The target was a bacterial transcriptional regulator of the BlaI/MecI/CopY family. Its site was mostly helical, running from an N-terminal patch across a largely hydrophobic middle to the charged C-terminal helix.

Target sequence: MTFRIRPGKTGVALRLHDLEAEIMDVVWSRKLRRFAVSDVLAVLEKRREVAYTTVMTTVARLHDKGLLSRERDGKRYLYSACGDREEFLQSTAREVFESLGAPAGRESLALLVETVSSADTSTLDELEQLIQLRRKELGS

Starting minibinder, 77 residues folded into two helices: NSSSSSSSILRRYLREFRRILANFLRKEISKALIELVEEIGGSELSEELAQKVKKVAFKLADKIAEKVVKKIKKEMQ

Predicted starting complex, target first:
């Protein structure tokens, strides 16, 4: 079975290109709330040259990927992060776990073990040892 | 070059993601593996065996998280 990360708001965001990641780092690290594109631009310009339109396009893409929400404020949008960095990463980790075919339970564990063990027999040896220890415990 | 700086941010980001994913997987895999081994025997595990099961679950979780991050890094190239 081929492992795949399903596309989703949070899953797609982990494959960010350089500017997307930089913008989210600014938003989370500076704890920006209800911000305009110009607020992010002001921070980025202290570090390097970047065009307003490039930042605007990238912020809009982050909204489309589900990392930012927005509301109209006259002729512009104001943006907010949908969660902090840890909440985003935890949500993404949950999606990755689910994409491995692993809802909670025995069948899911078997698929996870098979996926990892196909190239690493040491894990299978350790699982076998656990089974033998369980049998020994019961025979006492 | 700007690509070098952004690469550093992404590498740090993926390292943090790997850690969070591994912690989440450790919890979920430990629970599932303990339940499986208990069901085999029809009774609760001894504390000693439960700790050994957790050790294996943690190792498995860490391997899966590493594999996931490796795949993500490959797809980013």
């Amino acid at each position: 079975m081929t492992f795949r990360i399903r596309p989703g708001k949070t899953g797609v965001a982990l494959r960010l290109h350089d500017l997307e990641a930089e913008i989210m780092d600014v938003v989370w690290s500076r704890k920006l709330r209800r911000f305009a594109v110009s607020d992010v631009l002001a921070v980025l310009e202290k570090r390097r040259e970047v065009a307003y339109t490039t930042v605007m396009t990238t912020v809009a893409r982050l909204h489309d990927k589900g990392l930012l929400s927005r509301e109209r404020d006259g002729k512009r949008y104001l943006y907010s992060a949908c969660g902090d960095r840890e909440e985003f990463l935890q949500s993404t980790a949950r999606e990755v776990f689910e994409s491995l075919g692993a809802p909670a339970g025995r069948e899911s564990l078997a698929l996870l073990v098979e996926t990892v063990s196909s190239a690493d027999t040491s894990t299978l040896d350790e699982l076998e040892q656990l089974i033998q220890l369980r049998r020994k415990e019961l025979g006492s | 070059n700007s690509s070098s700086s952004s690469s550093s941010i992404l590498r740090r980001y993926l390292r943090e993601f790997r850690r969070i994913l591994a912690n989440f997987l450790r919890k979920e895999i430990s629970k599932a593996l303990i339940e499986l081994v208990e069901e085999i025997g029809g009774s609760e595990l001894s504390e000693e065996l439960a700790q050994k099961v957790k050790k294996v679950a943690f190792k498995l979780a860490d391997k899966i998280a590493e594999k996931v991050v490796k795949k993500i890094k490959k797809e980013m190239q």

All structures and binding effects here were computed, not observed. Each round altered the binder and compared it with the best design so far, the reference. Contacts are described from binder residue to target residue.

## Round 1: A32E

Binder A32, in the first helix, rested against target L109. The A32E variant was predicted to bind about as well as the reference. Glutamate kept that contact and reached target G105, but gained no salt bridge for its charge.

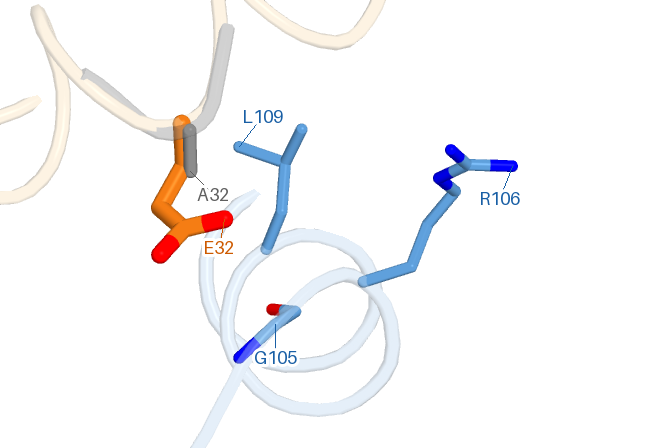
A32E near target G105, R106 and L109, with the old side chain gray, the new one orange and target residues blue. Dashes in these pictures mark polar contacts in a single prediction; a bond that most other predictions lack is treated as absent in the text.

## Round 2: I72Y

I72, in the second helix, packed against target I5 and L14. I72Y was expected to leave the complex essentially unchanged. Tyrosine hydrogen-bonded to the target backbone at L14, R15 and L16 but left I5, perhaps an even trade.

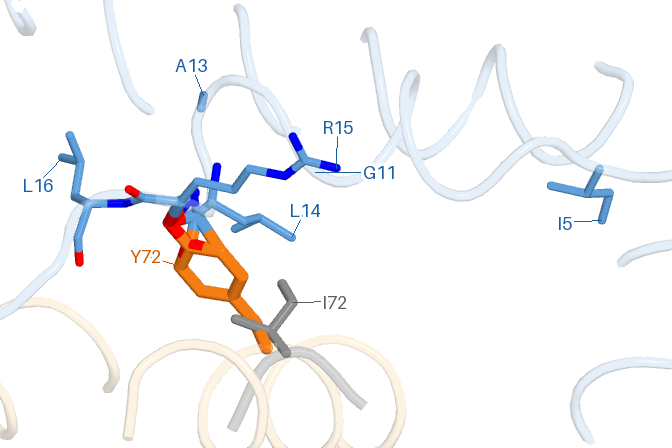
I72Y beside target I5, L14, R15 and L16.

## Round 3: S46E/I64V

S46, in the binder's loop, hydrogen-bonded to target E137, while I64 touched L112 and V116. Carrying S46E/I64V, the binder was probably no different from the reference. Glutamate found no steady partner and the shorter valine kept only V116, so the lost contacts seemed dispensable.

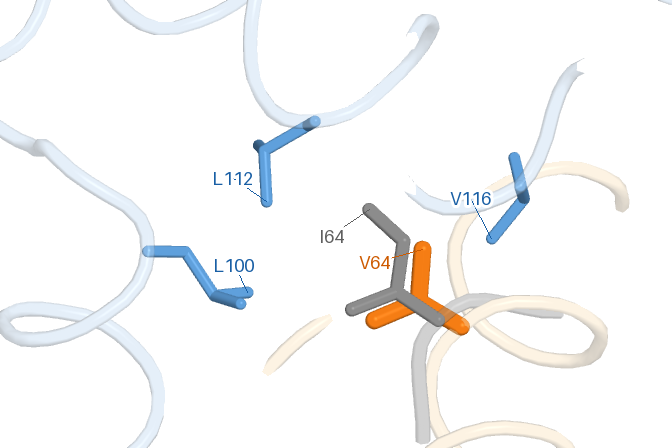
I64V with target L100, L112 and V116.

## Round 4: F17M/E44F

F17, in the first helix, nestled among target L14, L89, T92 and A93; loop residue E44 only grazed R134. Of the two designs, the better predicted binder was the reference. The variant could not be placed reliably. Flexible methionine may have filled the hydrophobic pocket less well than a ring, though E44F could also have contributed.

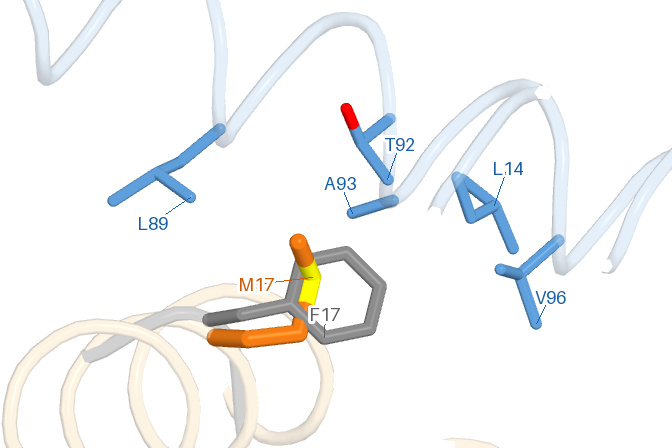
F17M among target L14, L89, T92, A93 and V96.

## Round 5: S6N/I64T

S6 lay against target D18, and I64 against L112 and V116. The S6N/I64T change was computed to be neutral for binding. Asparagine stayed on D18 and threonine kept only L112, again suggesting that position 64 tolerated a smaller side chain.

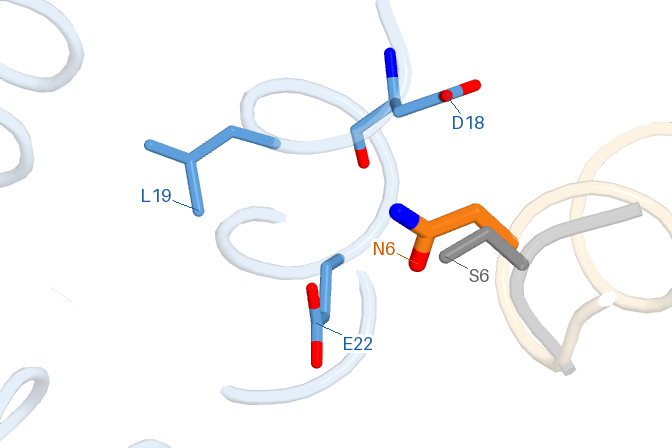
S6N near target D18, L19 and E22.

## Round 6: M76Y

M76, near the binder's C-terminus, touched target R15. Variant and reference were predicted to bind about equally. Tyrosine added packing and a backbone hydrogen bond with target L16, which may have counted for little at the interface's edge.

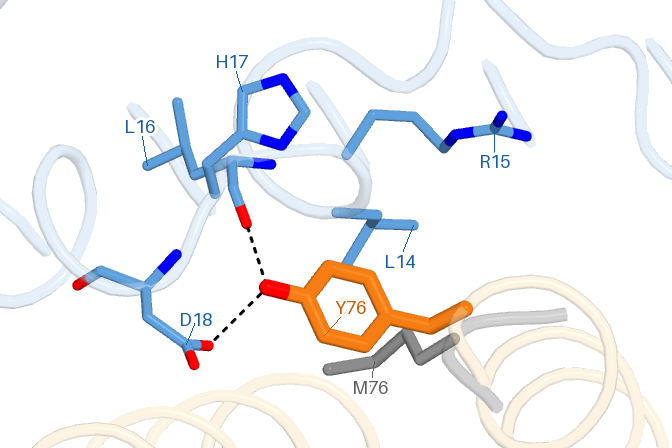
M76Y alongside target residues L14 through D18.

## Round 7: L10I/L49F

L10 contacted target A21, and L49, early in the second helix, contacted L133 and R134. The pair was expected to have little effect on the complex. Isoleucine kept A21. Phenylalanine added target L130 while binder V53 lost it, possibly just redistributing the packing.

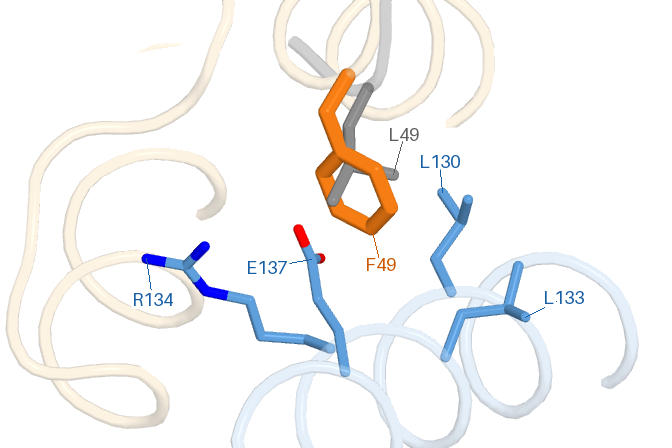
L49F with target L130, L133, R134 and E137.

## Round 8: L21V/E39W

In the first helix, L21 packed against target A93 and E39 formed a salt bridge with R106. With L21V/E39W, the binder was probably weaker than the reference. Its position on the target was uncertain. Shortening a central hydrophobic residue, removing the charge pair, or both could have been responsible.

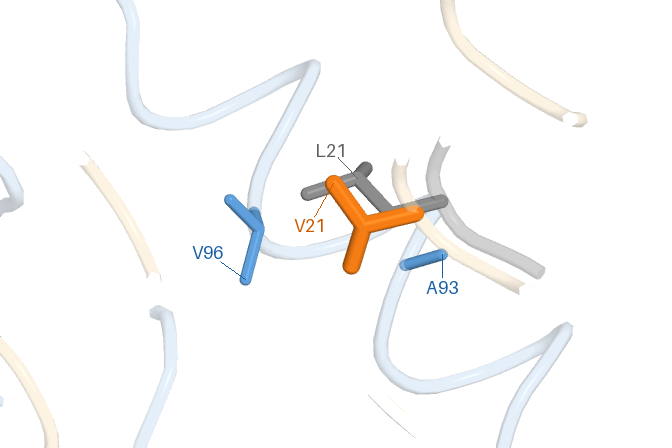
L21V near target A93 and V96.

## Round 9: K59Q

K59, midway along the second helix, made a salt bridge with target E126. Neither K59Q nor the reference emerged as the better predicted binder. Glutamine only brushed target T123 and E126, suggesting that the bridge had contributed little.

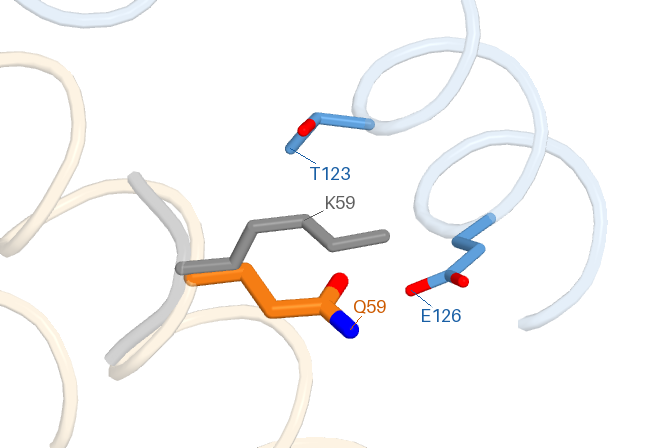
K59Q beside target T123 and E126.

## Round 10: L33Q/L36Y

L33 touched target L109 and L127, and L36 touched R106 and L109. The change was modelled as neutral for binding. Glutamine retained both partners despite its polar tip, while tyrosine exchanged L109 for I131, so enough packing apparently survived.

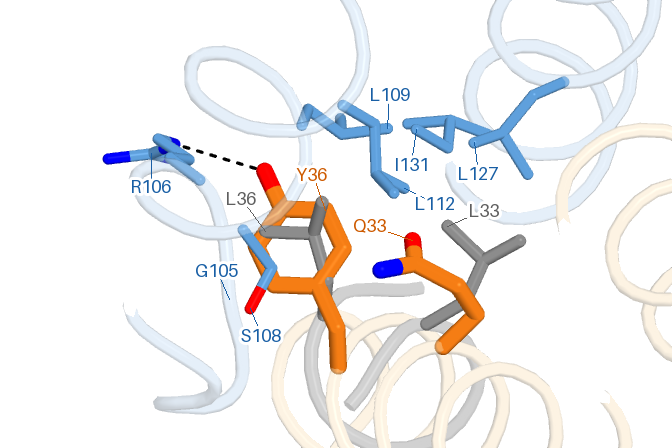
L33Q and L36Y among target R106, L109, L127 and I131.

## Round 11: L45M/M76N

Loop residue L45 leaned on target R134, and M76 on R15. The variant's predicted binding roughly matched the reference's. Both replacements made only glancing contact, implying that neither position bore much load.

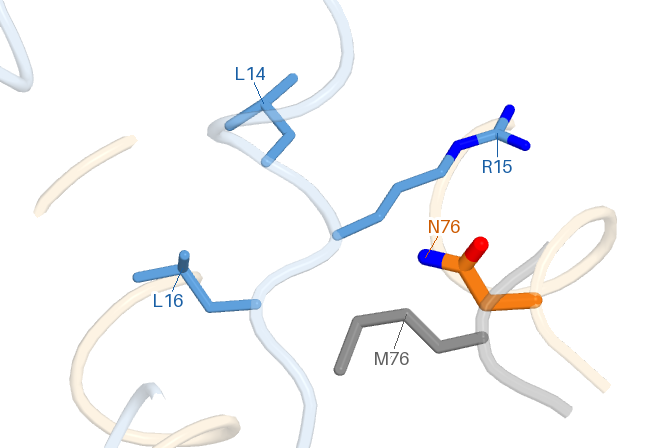
M76N near target L14, R15 and L16.

## Round 12: L21E/E38Y

L21 sat against target A93, while E38's backbone hydrogen-bonded to R134. L21E/E38Y was expected to weaken the complex greatly. No dependable binding geometry emerged. A charge in the hydrophobic middle was the likelier culprit, since E38's bond had vanished harmlessly in other rounds, but neither substitution was tried alone.

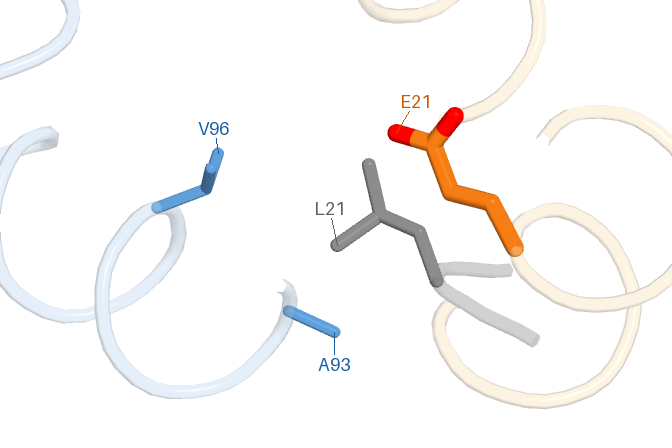
L21E near target A93 and V96, with the variant overlaid on the earlier design's pose.

## Round 13: V53Y

V53, in the second helix, packed against target L130. Carrying V53Y, the binder probably bound much as the reference did. Tyrosine added a hydrogen bond to L130's backbone, perhaps offset as binder V37 and E38 lost theirs to target R134.

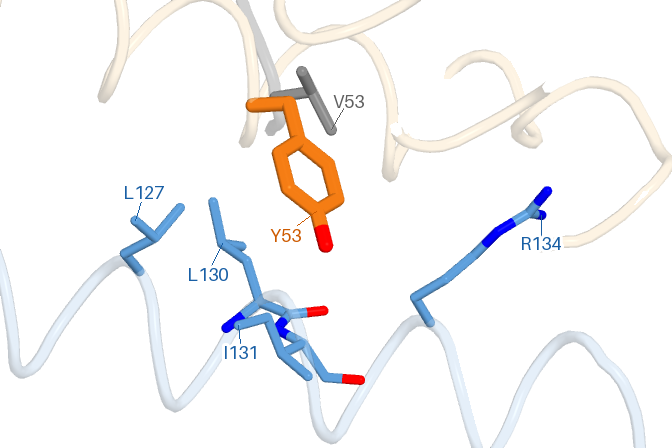
V53Y with target L127, L130, I131 and R134.

## Round 14: S6A/L36M

S6 touched target D18, and L36 touched R106 and L109. Of the two designs, the better predicted binder was the variant, which became the reference. Both positions kept their partners; elsewhere, binder Y13 gained a hydrogen bond to target D25, and binder I40 reached target I131. Alanine's helix preference or methionine's flexibility may have improved the fit, but the contacts did not say which.

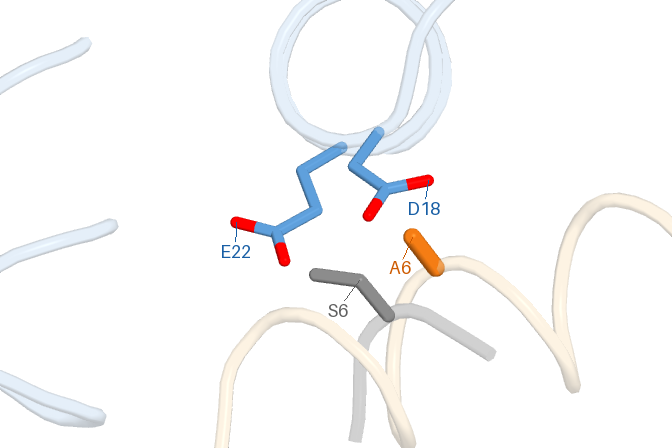
S6A beside target D18 and E22.

## Round 15: E16Y/F17Q

E16 rested on target L89, and F17 sat among L14, T92, A93 and V96. The change was predicted to hurt binding badly. The variant had no trustworthy placement. Polar glutamine would suit that hydrophobic pocket poorly, consistent with round 4, although E16Y might have shared the blame.

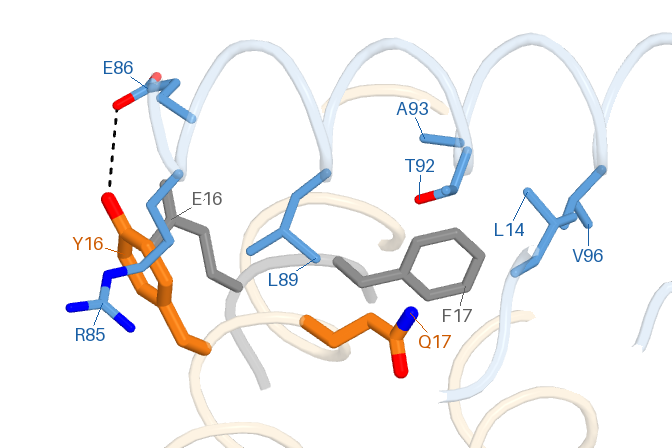
F17Q and E16Y near target L14, R85, L89, T92, A93 and V96.

## Round 16: S5Y

S5, near the binder's N-terminus, made only slight contact with target E22. The S5Y variant was predicted to bind tighter and became the reference. Its ring packed against target E22 and R47, probably covering side-chain surface that serine was too short to reach.

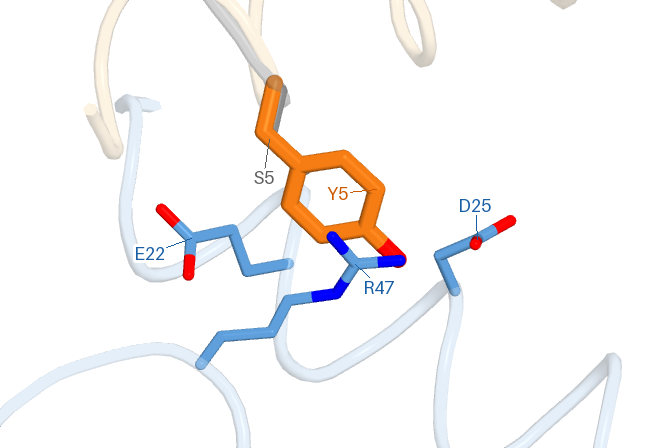
S5Y with target E22, D25 and R47.

## Round 17: I20Y/E28W

In the first helix, I20 contacted target L89, Q90 and A93, while E28 touched only F97. I20Y/E28W was expected to strengthen the complex, and both substitutions were carried forward. Tyrosine kept L89 and Q90. Tryptophan spread across target F97, A102, G105, S108, L109 and L112 and hydrogen-bonded to A102's backbone. Filling that largely nonpolar pocket plausibly drove the gain, though E28W was not tried alone.

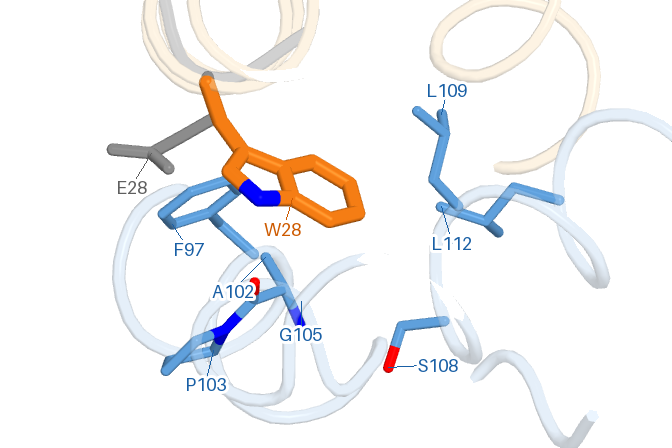
E28W among target F97, A102, G105, S108, L109 and L112.

## Round 18: L10I/W28D

L10 touched target A21, and W28 occupied the pocket between F97 and L112. With L10I/W28D, the binder was probably weaker than the reference. Isoleucine kept A21, but aspartate retained only F97. Since L10I had been tolerated alongside L49F, replacing the large ring with a small charged group was the likelier cause.

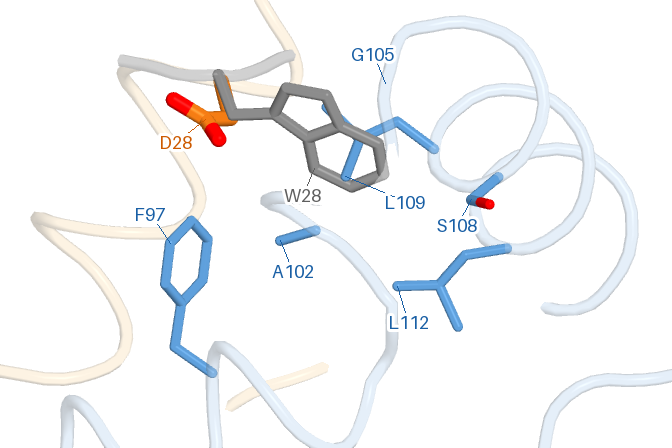
W28D among target F97, A102, G105, S108, L109 and L112.

## What the target wants

The best design came from round 17 and carried S5Y/S6A/I20Y/E28W/L36M. It was predicted to bind far better than the starting design, with a confidently modelled interface.

Final sequence: NSSSYASSILRRYLREFRRYLANFLRKWISKALIEMVEEIGGSELSEELAQKVKKVAFKLADKIAEKVVKKIKKEMQ

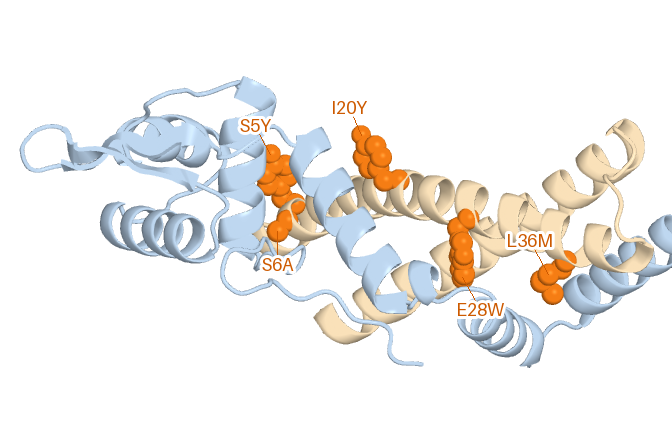
The final complex, with the target pale blue, the binder pale orange and side chains that differ from the start as orange spheres.

The predictions favored large hydrophobic side chains along the binder's first helix: phenylalanine at 17 in the pocket lined by target L14, T92 and A93, leucine at 21 against V96 and F97, and tryptophan at 28 between F97 and L112. Evidence for each came from paired substitutions. Tyrosine at binder position 5, against target E22 and R47, was the only gain isolated on its own. Binder A6, Y20 and M36 belonged to improved designs, but their separate contributions remained unknown.

The predictions argued against shrinking positions 17, 21 and 28 or making them polar or charged. Binder E39's salt bridge with target R106 may also be worth keeping. The loop and second helix were mostly forgiving, and new tyrosine hydrogen bonds at binder positions 53, 72 and 76 brought no clear predicted benefit.